How does a protein take hold of a surface made mostly of hydrocarbon and loop backbone? The site in question offers leucines, valines, isoleucines and a proline, with some positively charged side chains nearby. A binder has to cover the nonpolar groups while leaving the backbone with hydrogen-bonding partners. Our target is a thioredoxin-like fold domain-containing protein from a Chloroflexota bacterium, and our binder is a nanobody. Every structure and effect you will meet here comes from comparing computer predictions, and none is measured.

Here is the target: MIQIKILSYKSPQRYAVRRTLTAAQNELQKTCPAMAVEVSEVKQLSEMLTYTPVVILPSLVINEKLVCIGRFPRKDEVITWLQEAMTRQD

And here is the starting nanobody: QVQLQESGGGLVQPGGSLRLSCIASGRTSSLFSVGWFRQVPGKERTFVSGINLYYGSTYYVNSVKGRFTISRDRAKNTVYLQMNSLKPEDTAVYYCAALDVEEEEDYWGQGTQVTVSS

This is the structural model for those sequences.
Amino acid sequence: MIQIKILSYKSPQRYAVRRTLTAAQNELQKTCPAMAVEVSEVKQLSEMLTYTPVVILPSLVINEKLVCIGRFPRKDEVITWLQEAMTRQD
Amino acid sequence: QVQLQESGGGLVQPGGSLRLSCIASGRTSSLFSVGWFRQVPGKERTFVSGINLYYGSTYYVNSVKGRFTISRDRAKNTVYLQMNSLKPEDTAVYYCAALDVEEEEDYWGQGTQVTVSS
């Protein structure tokens, strides 16, 4: 199970990131049907600090790794990060 | 309202050094963190280094670790990025950004150009 966390105070940022994550998952499901992903949102500073010492938002965490800081991810980046996460779990 | 002003960019030869400054003005008391980002034309802005103003913690991406040092002067409301051993791939516009935890907002500067070329 790949764990994805979206760090942001702002609902529009979280929705935009979720849309990109969904698009990447849908594309990867075509070739990786066993891929399992859980997406959650981090909205409180104290929890954000467990993932990053420097809080600049939006940020994205995949399996405890801070992969994107202070910007919106692109679909192609998410695909790459998910592929890397599946390889490491193997 | 917070305003951020970057300075210290310029043209430098490979192996050279530059010190960037990010000066914060306005209502700065609730700024929690400051980060440096860089952007090459046609690509998106990416994180370089950051400092937590409350705890003093710092963070660096691997490509600059050991070459760049982030620091602060609290009395001047200024965060610095000391850039040593500069490489052509460090060429970019450098931006500072700050997070305000009371307003739950981030602020960005206008950017300063760093060019590493022989």

Numbering runs sequentially along each chain, with no antibody scheme applied. At the outset, the binder's F32 rests on the target's helical L45 and L49, and its S33 and N52 hydrogen-bond to the backbone of the target's V55 and P53. Its framework residues F37 and F47 cover the target's I56, G70 and I69, while its E44 and E105 form salt bridges. Each round modifies the working design, meaning the best one so far, and is judged against it.

We begin in CDR1, with V to T at position 34. This variant is predicted to keep about the affinity of the working design. The valine only grazes the target's V54 and I56, and the threonine does the same. The two are similar in shape, and trading a methyl for a hydroxyl probably matters little with so little contact. We keep the valine.

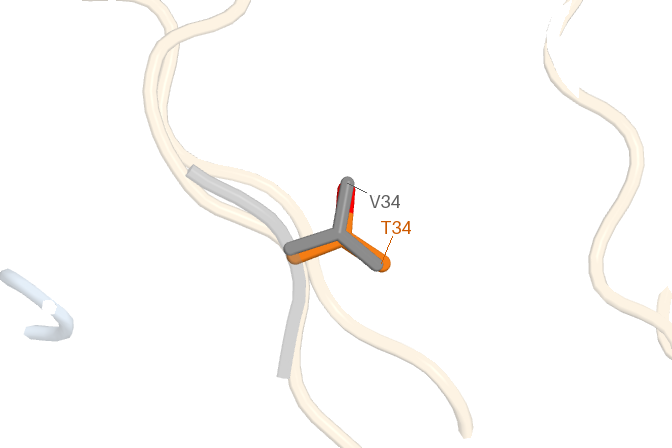
V to T at position 34, with no target residue near enough to draw; in the close-ups, the old side chain is gray, the new one orange and target residues blue. Throughout, dashed lines are the polar contacts of just the one model drawn; the text follows the consensus of the predictions, so the two can differ.

Also in CDR1, take F to I at position 32. The predicted call is reduced binding. The phenylalanine lies against the target's L45 and L49, whereas with isoleucine the model cannot place the binder reliably. Both are hydrophobic, so I infer that the reach or flat face of the ring matters. The phenylalanine stays.

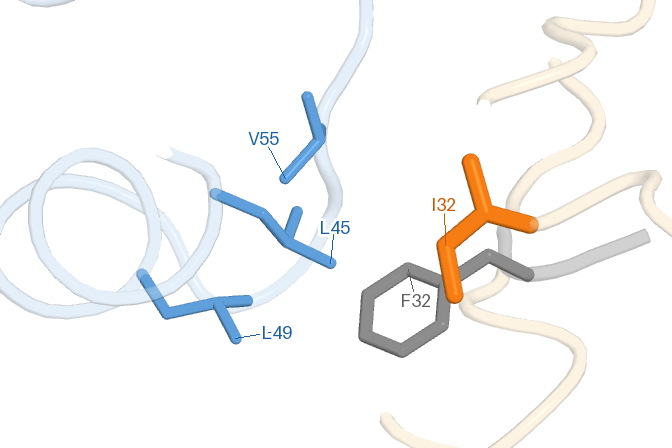
F to I at position 32, shown with the target's L45, L49 and V55.

Over in CDR3, we try E to D at position 104. With this replacement, the binder is expected to hold the target more loosely. The glutamate leans on the target's Y9, while the aspartate, one methylene shorter, sits against K10 instead. The binder's neighboring E105 also loses its salt bridge to that lysine. The charge is unchanged, so length seems to be what keeps this arrangement intact, and we retain the glutamate.

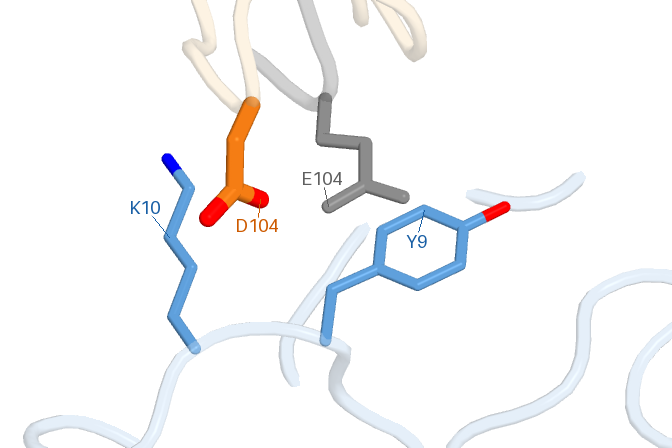
E to D at position 104, beside the target's Y9 and K10.

Now to CDR2, and G to P at position 50. This variant is predicted to lose a great deal of affinity. The glycine makes only glancing contact with the target's V54, and the proline leaves no trustworthy model of the complex. Proline adds bulk and restricts the backbone, and either could be the trouble. It is not carried forward.

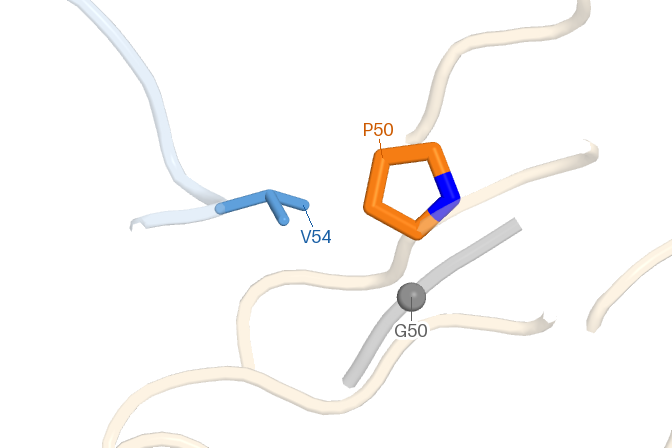
G to P at position 50, next to the target's V54.

The next round pairs F to W at position 32, in CDR1, with T to D at position 58, in CDR2. The prediction is weaker binding. Tryptophan covers the target's L45 and L49 as phenylalanine does, and aspartate, like threonine, just brushes the target's P53. These contacts don't explain the loss. The larger ring could be responsible, or the new charge, but we cannot separate them, and we keep neither.

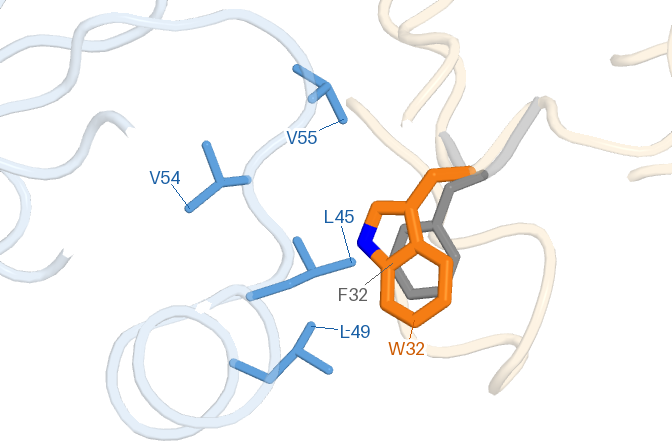
F to W at position 32, with the target's L45, L49, V54 and V55.

Consider G to V at position 50. With valine there, the modelled binder holds the target far more loosely. The glycine's light touch on the target's V54 gives way to an uncertain binding orientation. Valine might seem a natural partner for another valine, but it needs room. Since it fares like proline without having proline's ring, crowding is a plausible shared cause. The working design is unchanged.

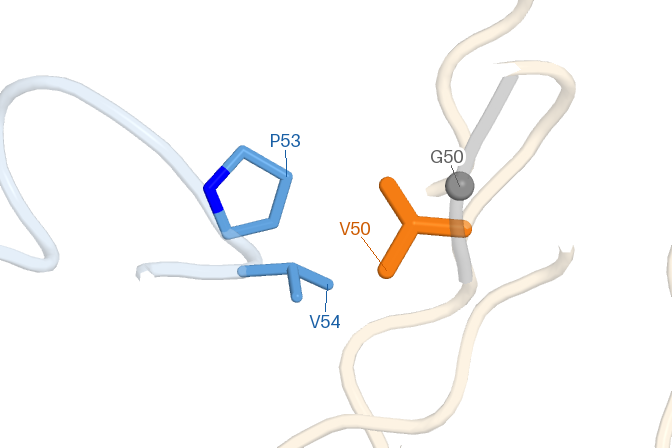
G to V at position 50, near the target's P53 and V54.

Back in CDR1, we have G to R at position 35. This variant is expected to lose much of its affinity. The glycine sits at the very limit of contact with the target's I56, and with arginine no dependable complex emerges. A long, charged side chain is probably hard to accommodate beside this nonpolar loop, so we leave it behind.

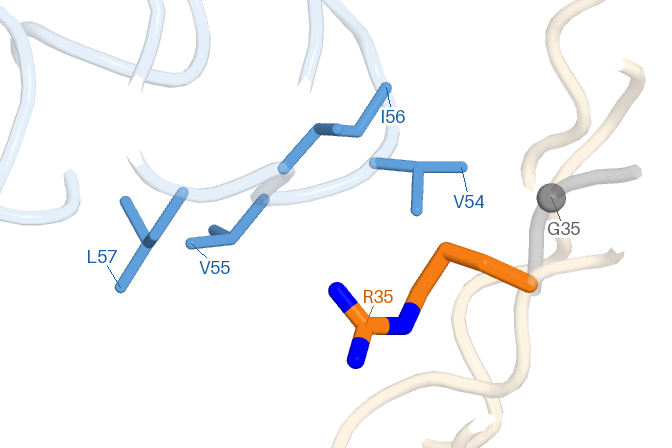
G to R at position 35, alongside the target's V54, V55, I56 and L57.

What about G to H at position 35? The computed verdict is sharply reduced binding. Again we go from a glycine skimming the target's I56 to a binder that cannot be positioned with confidence. Histidine is shorter than arginine and mostly neutral, so charge alone is an unlikely explanation. Both are much bigger than glycine, which suggests a lack of space. We stay with glycine.

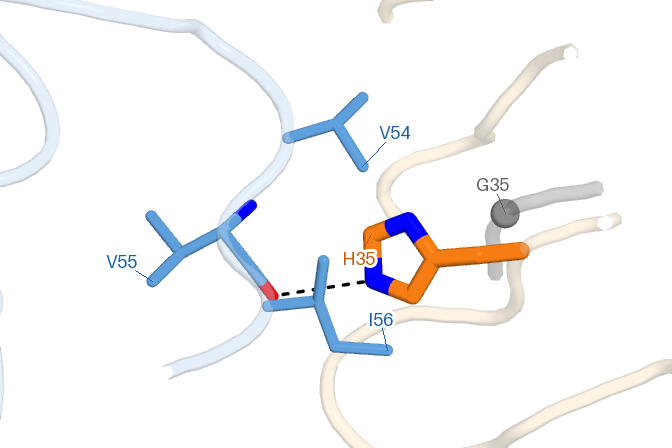
G to H at position 35, with the target's V54, V55 and I56.

Next comes G to N at position 50. Once asparagine is in place, the binder is predicted to grip far more weakly. In place of the faint contact with the target's V54, we again get no convincing arrangement of the two proteins. Cyclic, branched and polar side chains have now fared alike here. My reading is that the glycine, which we retain, matters for the space it leaves or the backbone shape it allows.

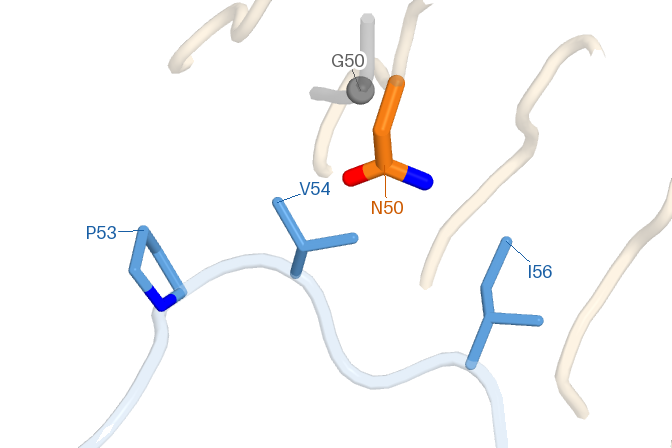
G to N at position 50, shown with the target's P53, V54 and I56.

We turn to F to V at position 32. This variant is predicted to lose affinity. The ring's contact with the target's L45 and L49 is replaced by an unresolved binding mode, as with isoleucine. Both aromatic residues tried here reach those leucines, and neither beta-branched one gives a settled complex. That suggests this patch suits a ring, and phenylalanine remains our choice.

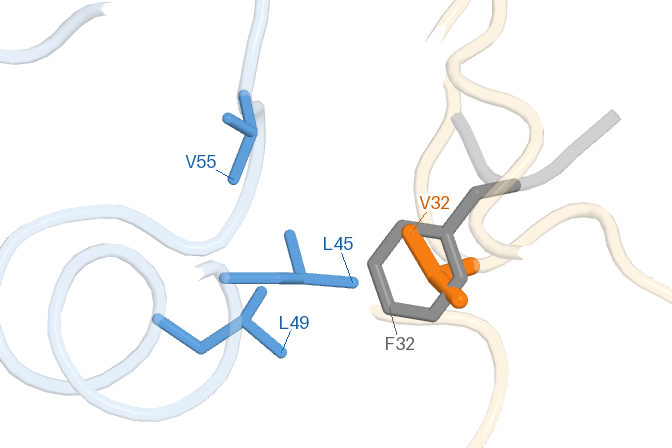
F to V at position 32, facing the target's L45, L49 and V55.

In CDR2, look at N to F at position 52. The predicted effect is a large drop in binding. The asparagine hydrogen-bonds to the backbone of the target's P53, and with phenylalanine the model finds no reliable fit. A phenyl ring cannot supply that bond and needs more room, so both chemistry and size may count against it. The asparagine stays.

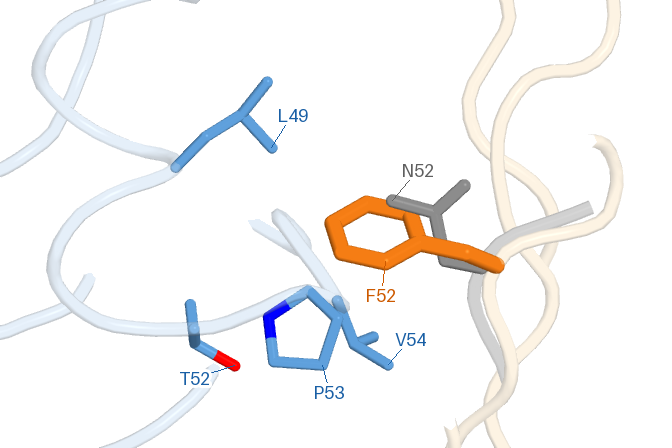
N to F at position 52, among the target's L49, T52, P53 and V54.

At the base of CDR3, we try A to I at position 97. With this replacement, the binder is predicted to hold the target more tightly. Alanine scarcely reaches the target's I56, but isoleucine packs against it, and the binder's S57 also gains contact with the target's P53. The larger side chain appears to fill available space with hydrocarbon that matches its neighbor. This becomes the working design.

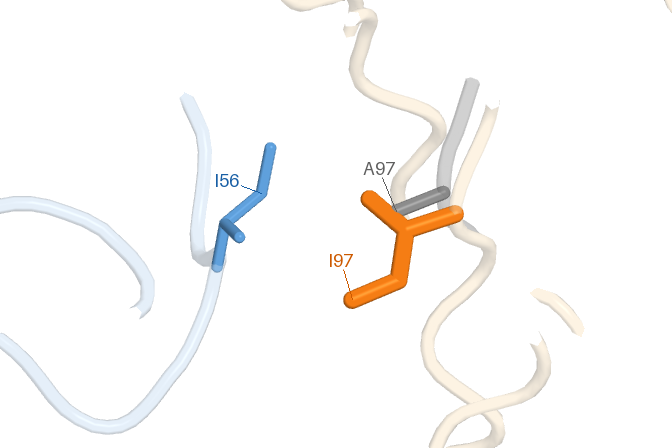
A to I at position 97, next to the target's I56.

Now we combine S to G at position 33, in CDR1, with E to D at position 105, in CDR3. This variant is expected to lose a lot of affinity. The serine hydrogen-bonds to the backbone of the target's V55, and the glutamate pairs with its K10. With both replaced, the placement of the binder becomes doubtful. Glycine has no hydroxyl and aspartate has less reach, so either or both could be at fault. Neither goes forward.

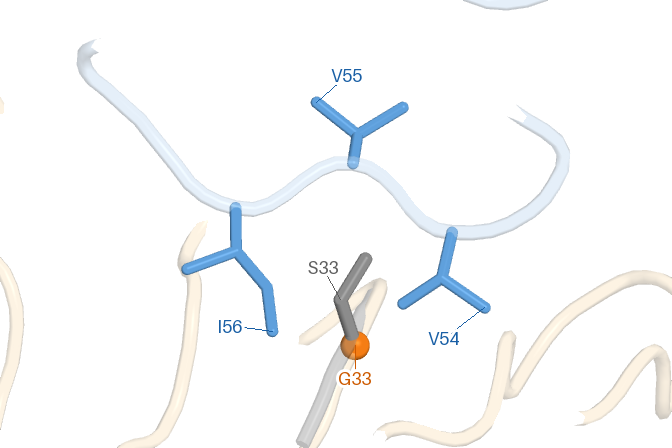
S to G at position 33, with the variant laid onto the earlier design's pose beside the target's V54, V55 and I56.

Within CDR2, we make Y to R at position 54 together with Y to L at position 59. The predicted call is greatly enhanced binding. At the binder's position 54, neither tyrosine nor arginine keeps a steady contact with the target. At 59, the tyrosine touches the target's P53, V54 and I69, while the leucine rests on V54 alone. The binder's F32 also loses a contact with the target's V55, and its S57 loses the one with P53.

So the contacts don't account for this gain. Leucine may fit the nonpolar surface more comfortably, or arginine may act indirectly, but neither is tested alone. Both enter the working design.

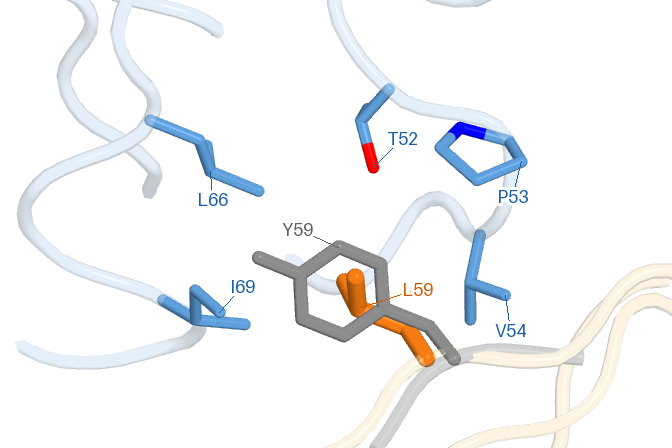
Y to L at position 59, with the target's T52, P53, V54, L66 and I69.

Still in CDR2, take I to V at position 51. With valine in place, the modelled binder holds the target about as before. Either residue makes only marginal contact with the target's V54, so removing one carbon probably costs little. The binder's E44 picks up packing against the target's R71, with no clear benefit. We keep the isoleucine.

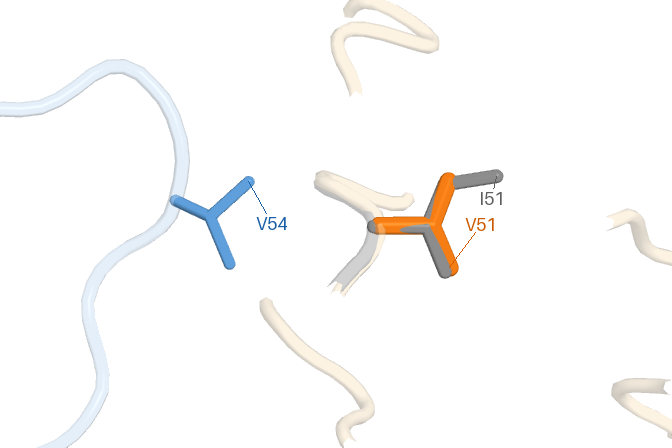
I to V at position 51, near the target's V54.

In CDR3, we try D to Q at position 106. This variant is predicted to gain affinity. The aspartate hardly meets the target's L57, whereas the glutamine both packs against it and hydrogen-bonds to its backbone. Glutamine is longer, uncharged and able to donate a hydrogen bond, which plausibly suits a leucine with accessible backbone. The binder's L99 gives up its contact with the target's Y9, but the balance is favorable and we adopt the replacement.

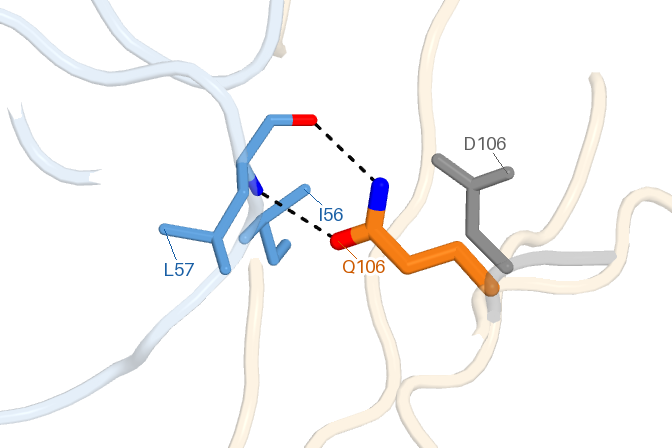
D to Q at position 106, beside the target's I56 and L57.

That gives us the best design overall, carrying Y to R at position 54, Y to L at position 59, A to I at position 97 and D to Q at position 106. It is predicted to bind far better than the starting nanobody, and its interface is modelled with confidence.

Its sequence is: QVQLQESGGGLVQPGGSLRLSCIASGRTSSLFSVGWFRQVPGKERTFVSGINLRYGSTLYVNSVKGRFTISRDRAKNTVYLQMNSLKPEDTAVYYCIALDVEEEEQYWGQGTQVTVSS

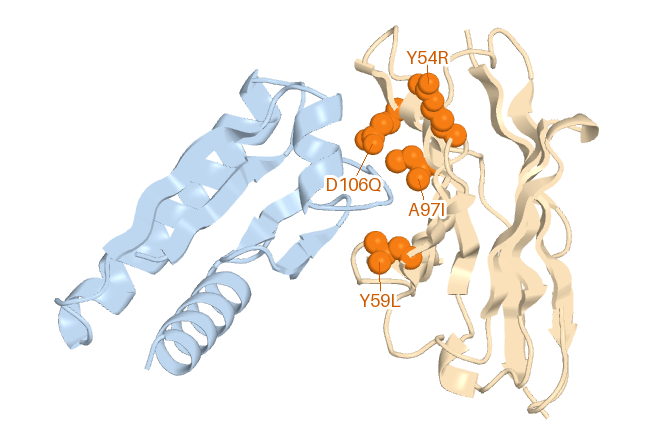
The whole final complex, with the target pale blue, the binder pale orange and side chains that differ from the start as orange spheres.

So what does this target want? The predictions favor nonpolar cover for its loop from P53 to L57 and the surfaces beside it. The binder's I97 meets I56, L99 meets V55, and L59 meets V54, though the benefit of L59 is seen only together with the binder's R54. Phenylalanine is favored at 32, against the target's L45 and L49. The binder's V101, F37 and F47 add further cover, although those positions are untested.

The predictions also favor polar side chains that reach the target's backbone: the binder's S33 to V55, N52 to P53 and Q106 to L57. Glutamates serve at 104, against the target's Y9, and at 105, paired with its K10. The binder's E44, also untested, pairs with R71 and R74 despite lying near the target's like-charged E77.

As for what to avoid, the predictions argue against bulk in place of the binder's glycines at 35 and 50, beta-branched residues at 32, a phenyl ring at 52, a shorter acid at 104, and trimming 33 and 105 together. They favor added size where it appears to have both room and a chemical partner, as with isoleucine at 97 and glutamine at 106.